Mutating a nanobody against a transposase helix-turn-helix protein

The target is Transposase IS30-like HTH domain-containing protein: MDGYSYLTFNQRRKIEKLYGAGVRVADIAADTGRSVAAIYEELKRGYTGELDGNKRPKYSADVAQTTAQENIRRRGRRAAVR

The starting nanobody, numbered sequentially like the target: QVQLVESGGGLAQAGGSLRLSCAASGRTSDIDVTAWFRQPPGKEREFVAAGFSDDGSTYYADSVKGRFTISRDNAKNTVYLQMNSLKPEDTAVYYCAASDENYRGGGSPFDYWGQGTQVTVSS

Computed backbone of the complex, before any changes:
Amino acid sequence: MDGYSYLTFNQRRKIEKLYGAGVRVADIAADTGRSVAAIYEELKRGYTGELDGNKRPKYSADVAQTTAQENIRRRGRRAAVR
Amino acid sequence: QVQLVESGGGLAQAGGSLRLSCAASGRTSDIDVTAWFRQPPGKEREFVAAGFSDDGSTYYADSVKGRFTISRDNAKNTVYLQMNSLKPEDTAVYYCAASDENYRGGGSPFDYWGQGTQVTVSS
């Protein structure tokens, strides 16, 4: 479509399940065709500020999607179109 | 509720093969991912493989890539783990686990677990 490779919400949901299961970030990166750094940037976007039951950083696909949309709106905000 | 029943574990020789099965029953239409975990003796449980039901995508731990294959029979609500080129370090209790598509980033994404099946690989 355009030249960008944005994550869809469905892709974020899969990352959420894999990461929550304990899959290594390197394996998530390899399977998505993205760099390890790119996956860590995504995990930061969805970090909830709390730990899961195993004391690992908790990633939420809902949080990541909202964060990404708000960042785009803030950077590109002009006269309201609503 | 979803119930998971593993089968196919047992004793194998190094270099051999086993196939594990995970049969799901109950309200299985909401399951979006089924995964295999294992717990080696004296170690914590670790991820082995996962398969997503919507697009068939699969994910493997590095230690089993190229040797293990996860697959699914949608008509039987059964997920398989084909284990080839077995090594003594594959000895573990293997667990099947499943996740509901309504998961929203809570604690563990896997709410349903089987009882576990022992796999022992002799050298």
């Amino acid at each position: 479509m355009d030249g960008y490779s944005y994550l869809t919400f469905n892709q974020r949901r899969k990352i959420e399940k894999l990461y929550g299961a304990g899959v290594r970030v390197a394996d998530i990166a390899a399977d998505t065709g993205r760099s390890v750094a790119a996956i860590y940037e995504e995990l930061k976007r969805g970090y909830t500020g709390e730990l899961d039951g195993n004391k690992r950083p908790k990633y939420s696909a809902d949080v990541a999607q909202t964060t990404a949309q708000e960042n785009i709106r803030r950077r590109g905000r002009r006269a309201a179109v609503r | 509720q979803v119930q998971l029943v593993e089968s196919g574990g047992g004793l194998a020789q190094a270099g051999g093969s086993l196939r594990l099965s995970c049969a799901a029953s109950g309200r299985t239409s909401d399951i979006d991912v089924t995964a295999w975990f294992r717990q080696p003796p004296g170690k914590e449980r670790e991820f082995v493989a996962a398969g997503f039901s919507d697009d068939g995508s699969t994910y493997y731990a590095d230690s089993v890539k190229g040797r293990f294959t996860i697959s699914r029979d949608n008509a039987k609500n059964t997920v398989y783990l084909q284990m080839n080129s077995l090594k003594p370090e594959d000895t573990a209790v293997y667990y099947c686990a499943a996740s509901d598509e309504n998961y929203r980033g809570g604690g563990s994404p896997f709410d349903y677990w089987g009882q576990g099946t022992q796999v022992t690989v002799s050298s």

Nothing was measured: all structures and effects on binding are computed predictions.

Round one combines D100Y, Y103F and F110S in the nanobody's CDR3. D100 makes a backbone hydrogen bond with the target's K17, Y103 rests against that lysine, and F110 covers the target's A21. The variant is predicted to bind far worse. It has no reliable placement on the target, so the cause is unclear.

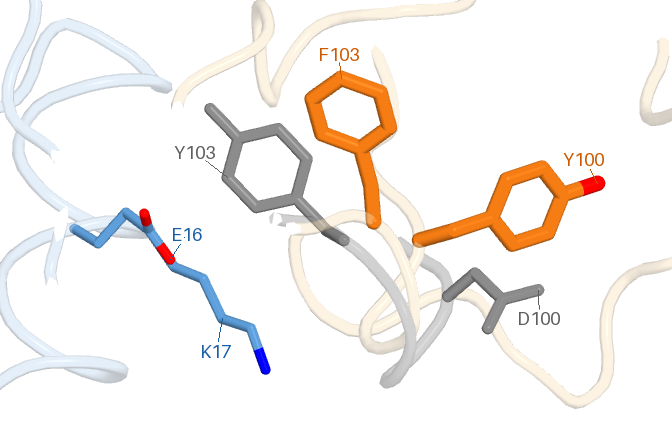
Y103F and D100Y near the target's E16 and K17, with old side chains gray, new ones orange and target residues blue. Each close-up shows one of several predicted models, with close polar atoms joined by dashes; a bond that most other predictions lack is treated as absent in the text.

Round two makes F52W and S53T in CDR2 and R104Y in CDR3. F52 lies against the target's K14, K17 and L18, S53 has no lasting contact, and R104 forms a salt bridge with the target's D62. The modelled interface is more stable, and all three mutations are kept. W52 still meets both lysines, T53 stays free, and Y104 grazes the target's E16. Shedding a positive charge may suit this lysine-rich helix, despite the lost bridge.

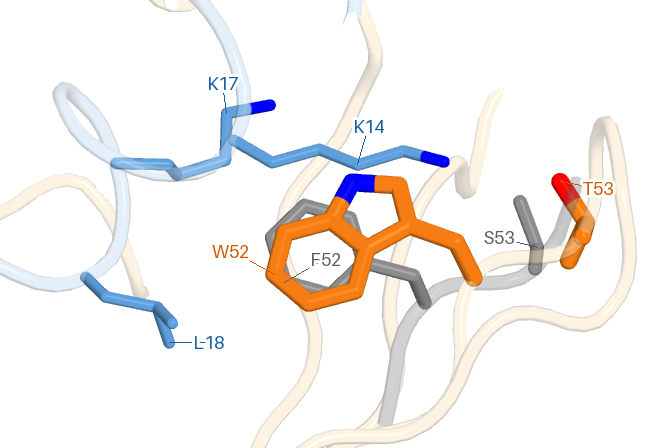
F52W and S53T with the target's K14, K17 and L18.

Round three tries W52M, S99D and G106P. W52 leans on the target's K14 and K17, S99 in CDR3 hydrogen-bonds to that K17, and G106 has no steady partner. This sequence is expected to bind far more loosely and is dropped. With its position uncertain, no single mutation can be blamed.

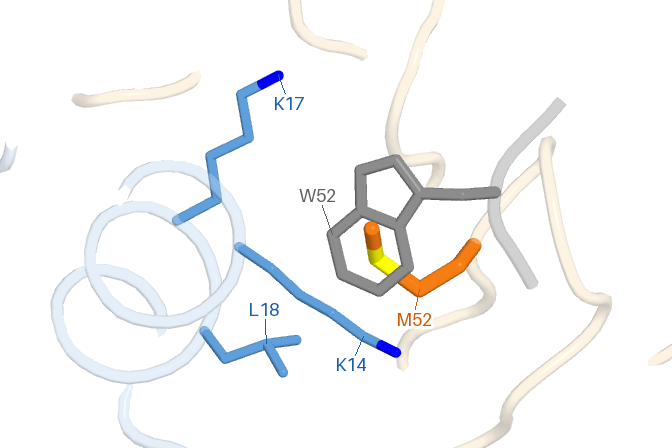
W52M with the target's K14, K17 and L18.

Round four brings S99N, E101Y and Y103D. S99 and Y103 engage the target's K17, while E101 brushes its R13 and K17. The prediction is much weaker binding. No dependable complex emerges to explain why.

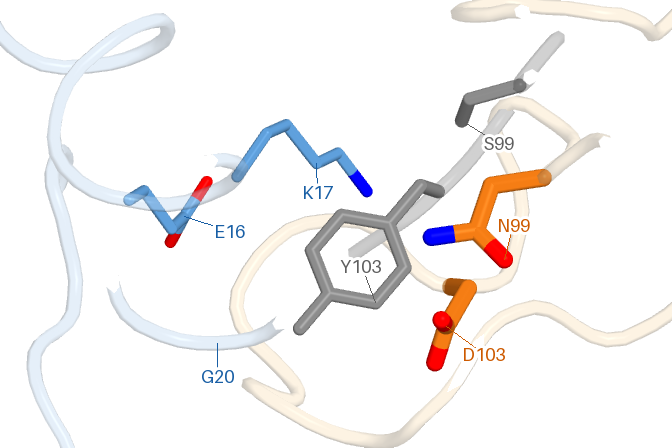
S99N and Y103D with the target's E16, K17 and G20.

Round five introduces E101R, Y103R and G105R. E101 and Y103 sit by the target's K17, and G105 skims its E16 and K58. The model places this variant below the best design so far. It finds no clear binding position, possibly because three added arginines are too much positive charge beside a basic surface.

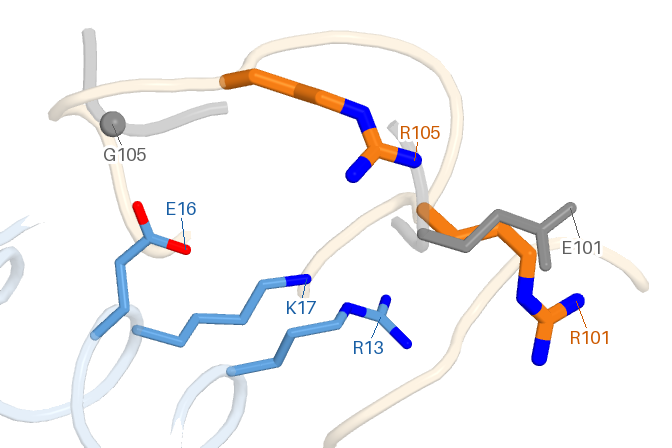
G105R and E101R, laid onto the earlier design's pose, with the target's R13, E16 and K17.

Round six makes S57D, G105Y and F110L. S57 in CDR2 hydrogen-bonds to the target's K14, G105 lies near its E16, and F110 covers its A21. Predicted affinity falls sharply. The docking is unresolved, though tyrosine may be hard to accommodate where glycine sat.

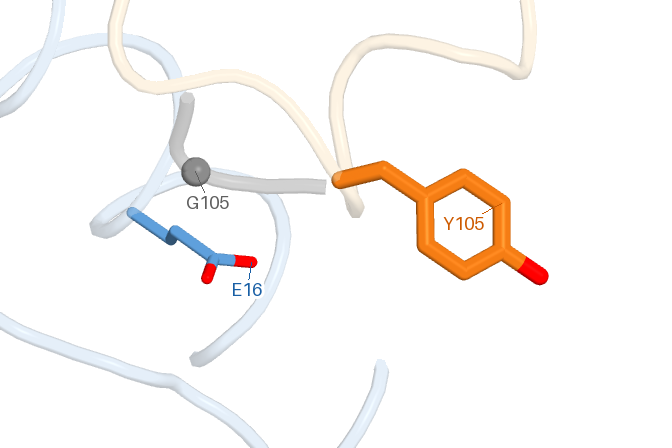
G105Y, laid onto the earlier design's pose, with the target's E16.

Round seven combines D32A, E101I and Y103L. D32 in CDR1 forms a salt bridge with the target's K17, which E101 and Y103 also border. The variant is predicted to bind far worse. Its placement is uncertain, but removing two acids near that lysine plausibly leaves its charge poorly balanced.

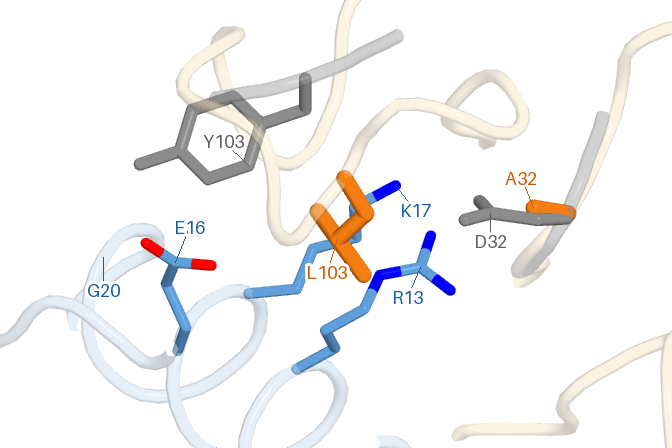
Y103L and D32A, laid onto the earlier design's pose, with the target's R13, E16, K17 and G20.

Round eight tries D32E, Y59Q and F110M. D32 pairs with the target's K17, the binder's Y59 in CDR2 spreads over the target's L18, D31 and T32, and F110 meets its A21. The modelled interface is much less stable. No trustworthy structure results, but replacing two rings with flexible chains may sacrifice well-fitted surface.

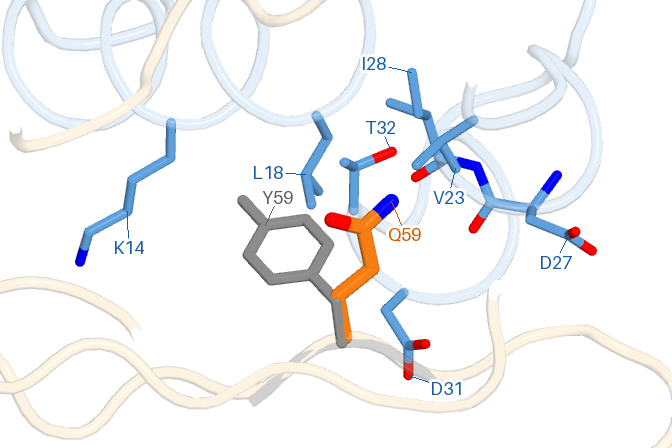
The binder's Y59Q, laid onto the earlier design's pose, with the target's K14, L18, V23, D27, I28, D31 and T32.

Round nine makes W52Y, T58R and F110Y. W52 rests on the target's K14 and K17, T58 in CDR2 grazes its D31, and F110 covers its A21. Binding is expected to be far looser. The model cannot settle on a complex, so even keeping aromatic rings at 52 and 110 is no guarantee.

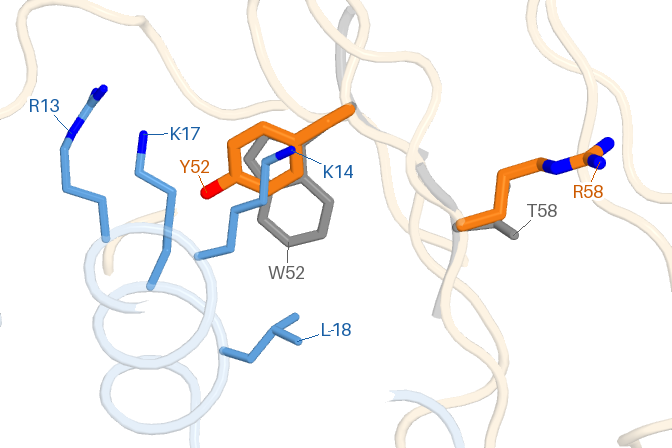
W52Y and T58R, laid onto the earlier design's pose, with the target's R13, K14, K17 and L18.

Round ten combines W52M, E101K and Y104R. W52 contacts the target's K14 and K17, E101 brushes its R13 and K17, and Y104 skims its E16. The prediction is weaker binding, so round two's design stays. The binder shifts, and M52 retains only the target's K14. K101 makes a backbone hydrogen bond with the target's R13, but R104 brings a like charge close to that arginine. This repulsion, and a lost salt bridge from D54 to the target's K14, may contribute.

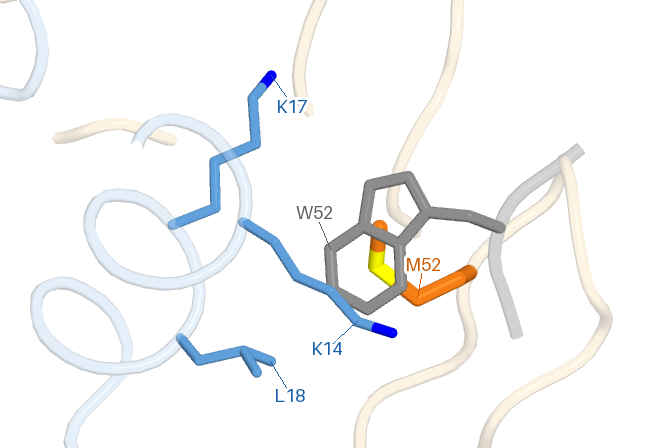
W52M with the target's K14, K17 and L18.

Round eleven brings V33M, Y103R and G106P. V33 in CDR1 only brushes the target's K17, Y103 rests on it, and G106 has no steady contact. The model places this variant above the best design so far, and it is carried forward. The binder repositions: M33 now presses against the target's K17, R103 merely grazes it, and P106 nestles against the target's loop residues T48, K58 and S60. The binder's Y59 gains a hydrogen bond to the target's D31. The added packing plausibly outweighs the salt bridges that D54 and D55 lose with the target's K14. Y103R and G106P each appeared in a weaker combination earlier, so context seems to matter.

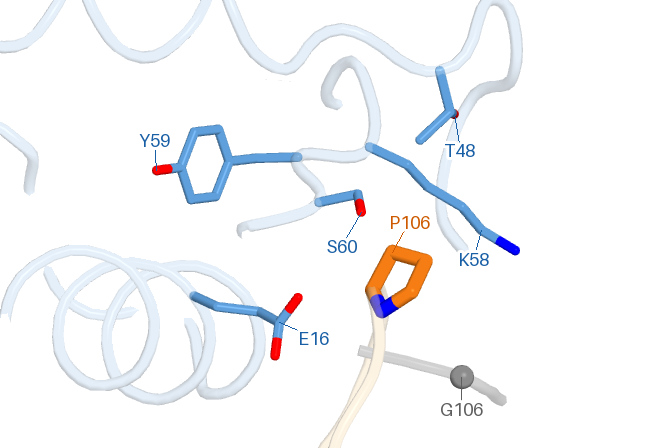
G106P, with the old binder laid onto the new pose, beside the target's E16, T48, K58, Y59 and S60.

Round twelve tries S99K, Y104F and S108L. S99 hydrogen-bonds to the target's K17, Y104 now lies against its R13, and S108 skims its G20. Predicted affinity drops steeply. The binding position is unresolved, though a lysine at 99 would likely repel the target's K17.

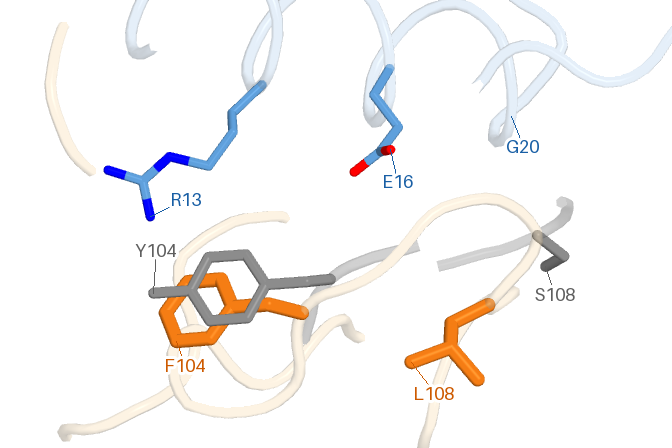
Y104F and S108L, laid onto the earlier design's pose, with the target's R13, E16 and G20.

Round thirteen makes D100E, P106L and P109Y. D100 has its backbone hydrogen bond with the target's K17, P106 sits on the target's loop residues, and P109 fits against its K17, G20 and A21. The variant is predicted to bind far worse. In a shifted complex, E100 keeps the bond, L106 loses the loop contacts, and Y109 meets the target's E16 and G20. The two prolines may hold CDR3 in a shape that larger, freer residues cannot match.

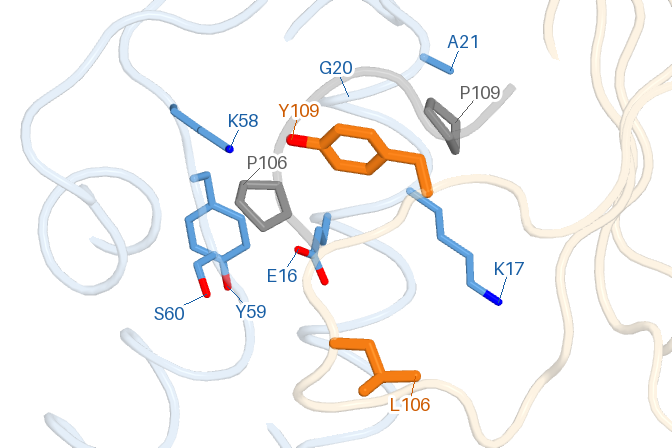
P109Y and P106L with the target's E16, K17, G20, A21, K58, Y59 and S60.

Round fourteen combines W52M, E101R and N102Y. W52 now lies on the target's K17 and L18, E101 brushes that K17, and N102 has no steady partner. The modelled interface is more stable, and these mutations are kept. M52 contacts the target's K14, R101 still only grazes its K17, and Y102 stays free. Nearby, D55 regains its salt bridge to the target's K14 and M33 reaches its A21. Slimmer methionine may let its neighbors settle, but evidently not in every setting, since W52M was also in two weaker variants.

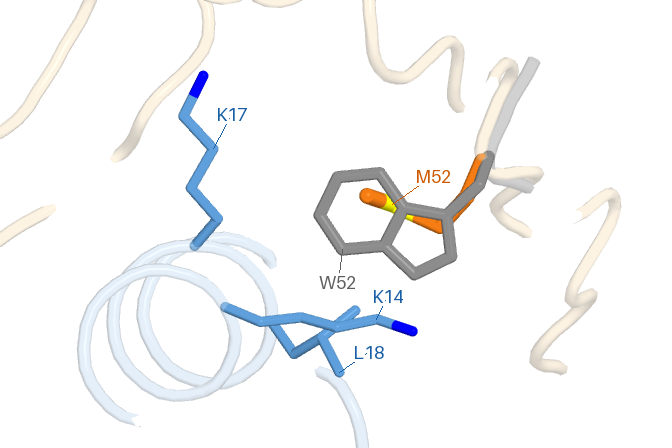
W52M with the target's K14, K17 and L18.

Round fifteen tries D32N, Y59H and F110S. D32 forms a salt bridge with the target's K17. The binder's Y59 covers the target's L18, V23 and D31, hydrogen-bonding to the last, and F110 covers its A21. This sequence is expected to bind far more loosely. N32 loses the bridge, H59 keeps the packing without the hydrogen bond, and S110 falls out of contact. S99 also loses its bond to the target's K17, so several losses probably add up.

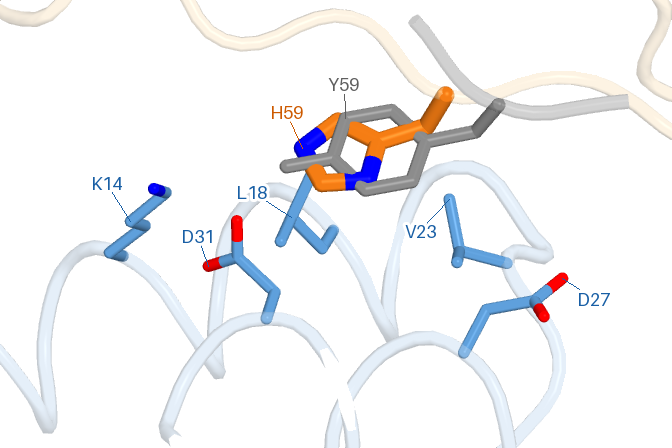
The binder's Y59H with the target's K14, L18, V23, D27 and D31.

Round sixteen makes S29F, D54S and S99D. S29 in CDR1 and D54 in CDR2 have no lasting target contact, while S99 hydrogen-bonds to the target's K17. The prediction is stronger binding, and this becomes the best design so far. F29 and S54 remain free, while D99 takes over the salt bridge to the target's K17 from D32. Aspartate may be well placed at 99 in this geometry, although it is not tested alone and was part of round three's much weaker variant.

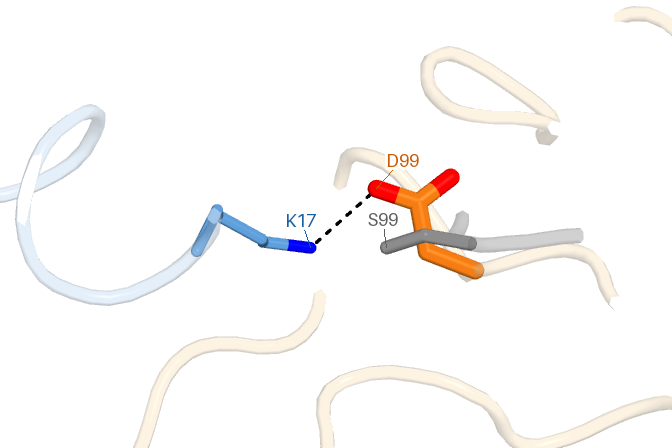
S99D with the target's K17.

Round seventeen combines R103S, P106T and F110S. R103 now makes a backbone hydrogen bond with the target's K17, P106 rests on its T48, K58 and S60, and F110 covers its A21. The model places this variant far below the best design so far. S103 only grazes the target's K17, T106 skims its E16 and K58, and S110 has no steady contact. Small polar side chains probably leave these surfaces uncovered.

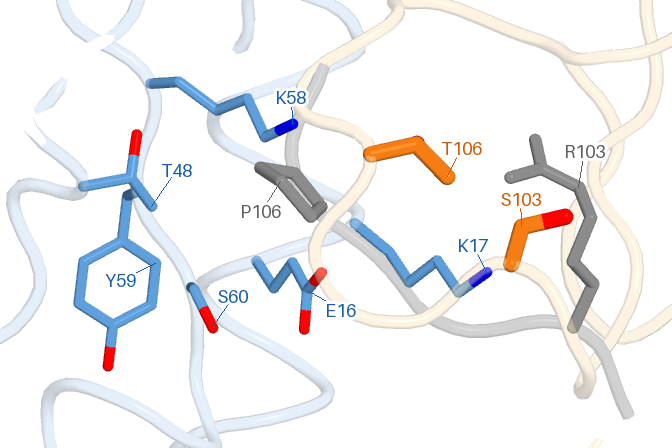
P106T and R103S with the target's E16, K17, T48, K58, Y59 and S60.

The best design overall is round sixteen's, which has a confidently modelled interface and is predicted to bind far better than the start. It carries S29F, V33M, F52M, S53T, D54S, S99D, E101R, N102Y, Y103R, R104Y and G106P.

Its sequence is: QVQLVESGGGLAQAGGSLRLSCAASGRTFDIDMTAWFRQPPGKEREFVAAGMTSDGSTYYADSVKGRFTISRDNAKNTVYLQMNSLKPEDTAVYYCAADDRYRYGPGSPFDYWGQGTQVTVSS

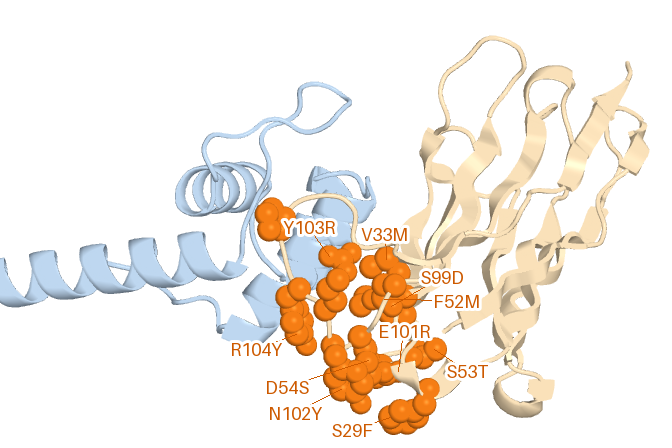
The final complex, with the target pale blue, the binder pale orange and side chains that differ from the start as orange spheres.

The predictions favor a binder that surrounds the target's helical K14 and K17 with both acids and nonpolar surface. D55 and M52 serve the first lysine, while D99, M33 and backbone hydrogen bonds involving positions 100 and 103 serve the second. Y104 lies against the target's R13 and K17. Compact P109 and aromatic F110 cover the small G20 and A21 of the target, and P106 reaches its loop residues. The binder's Y59 supplies both a ring for the target's L18 and V23 and a hydroxyl for its D31. In the framework, F47 covers the target's G22 and V23, while D62 and K65 pair with its R24 and D27.

The predictions argue against positive charge at binder positions 99 and 104, leaving the target's K17 without an acidic partner, and replacing Y59, F110 or the prolines at 106 and 109. Arginine is tolerated at 101 and 103 in the right setting. Because every mutation is tested alongside others, these preferences remain inferences about combinations.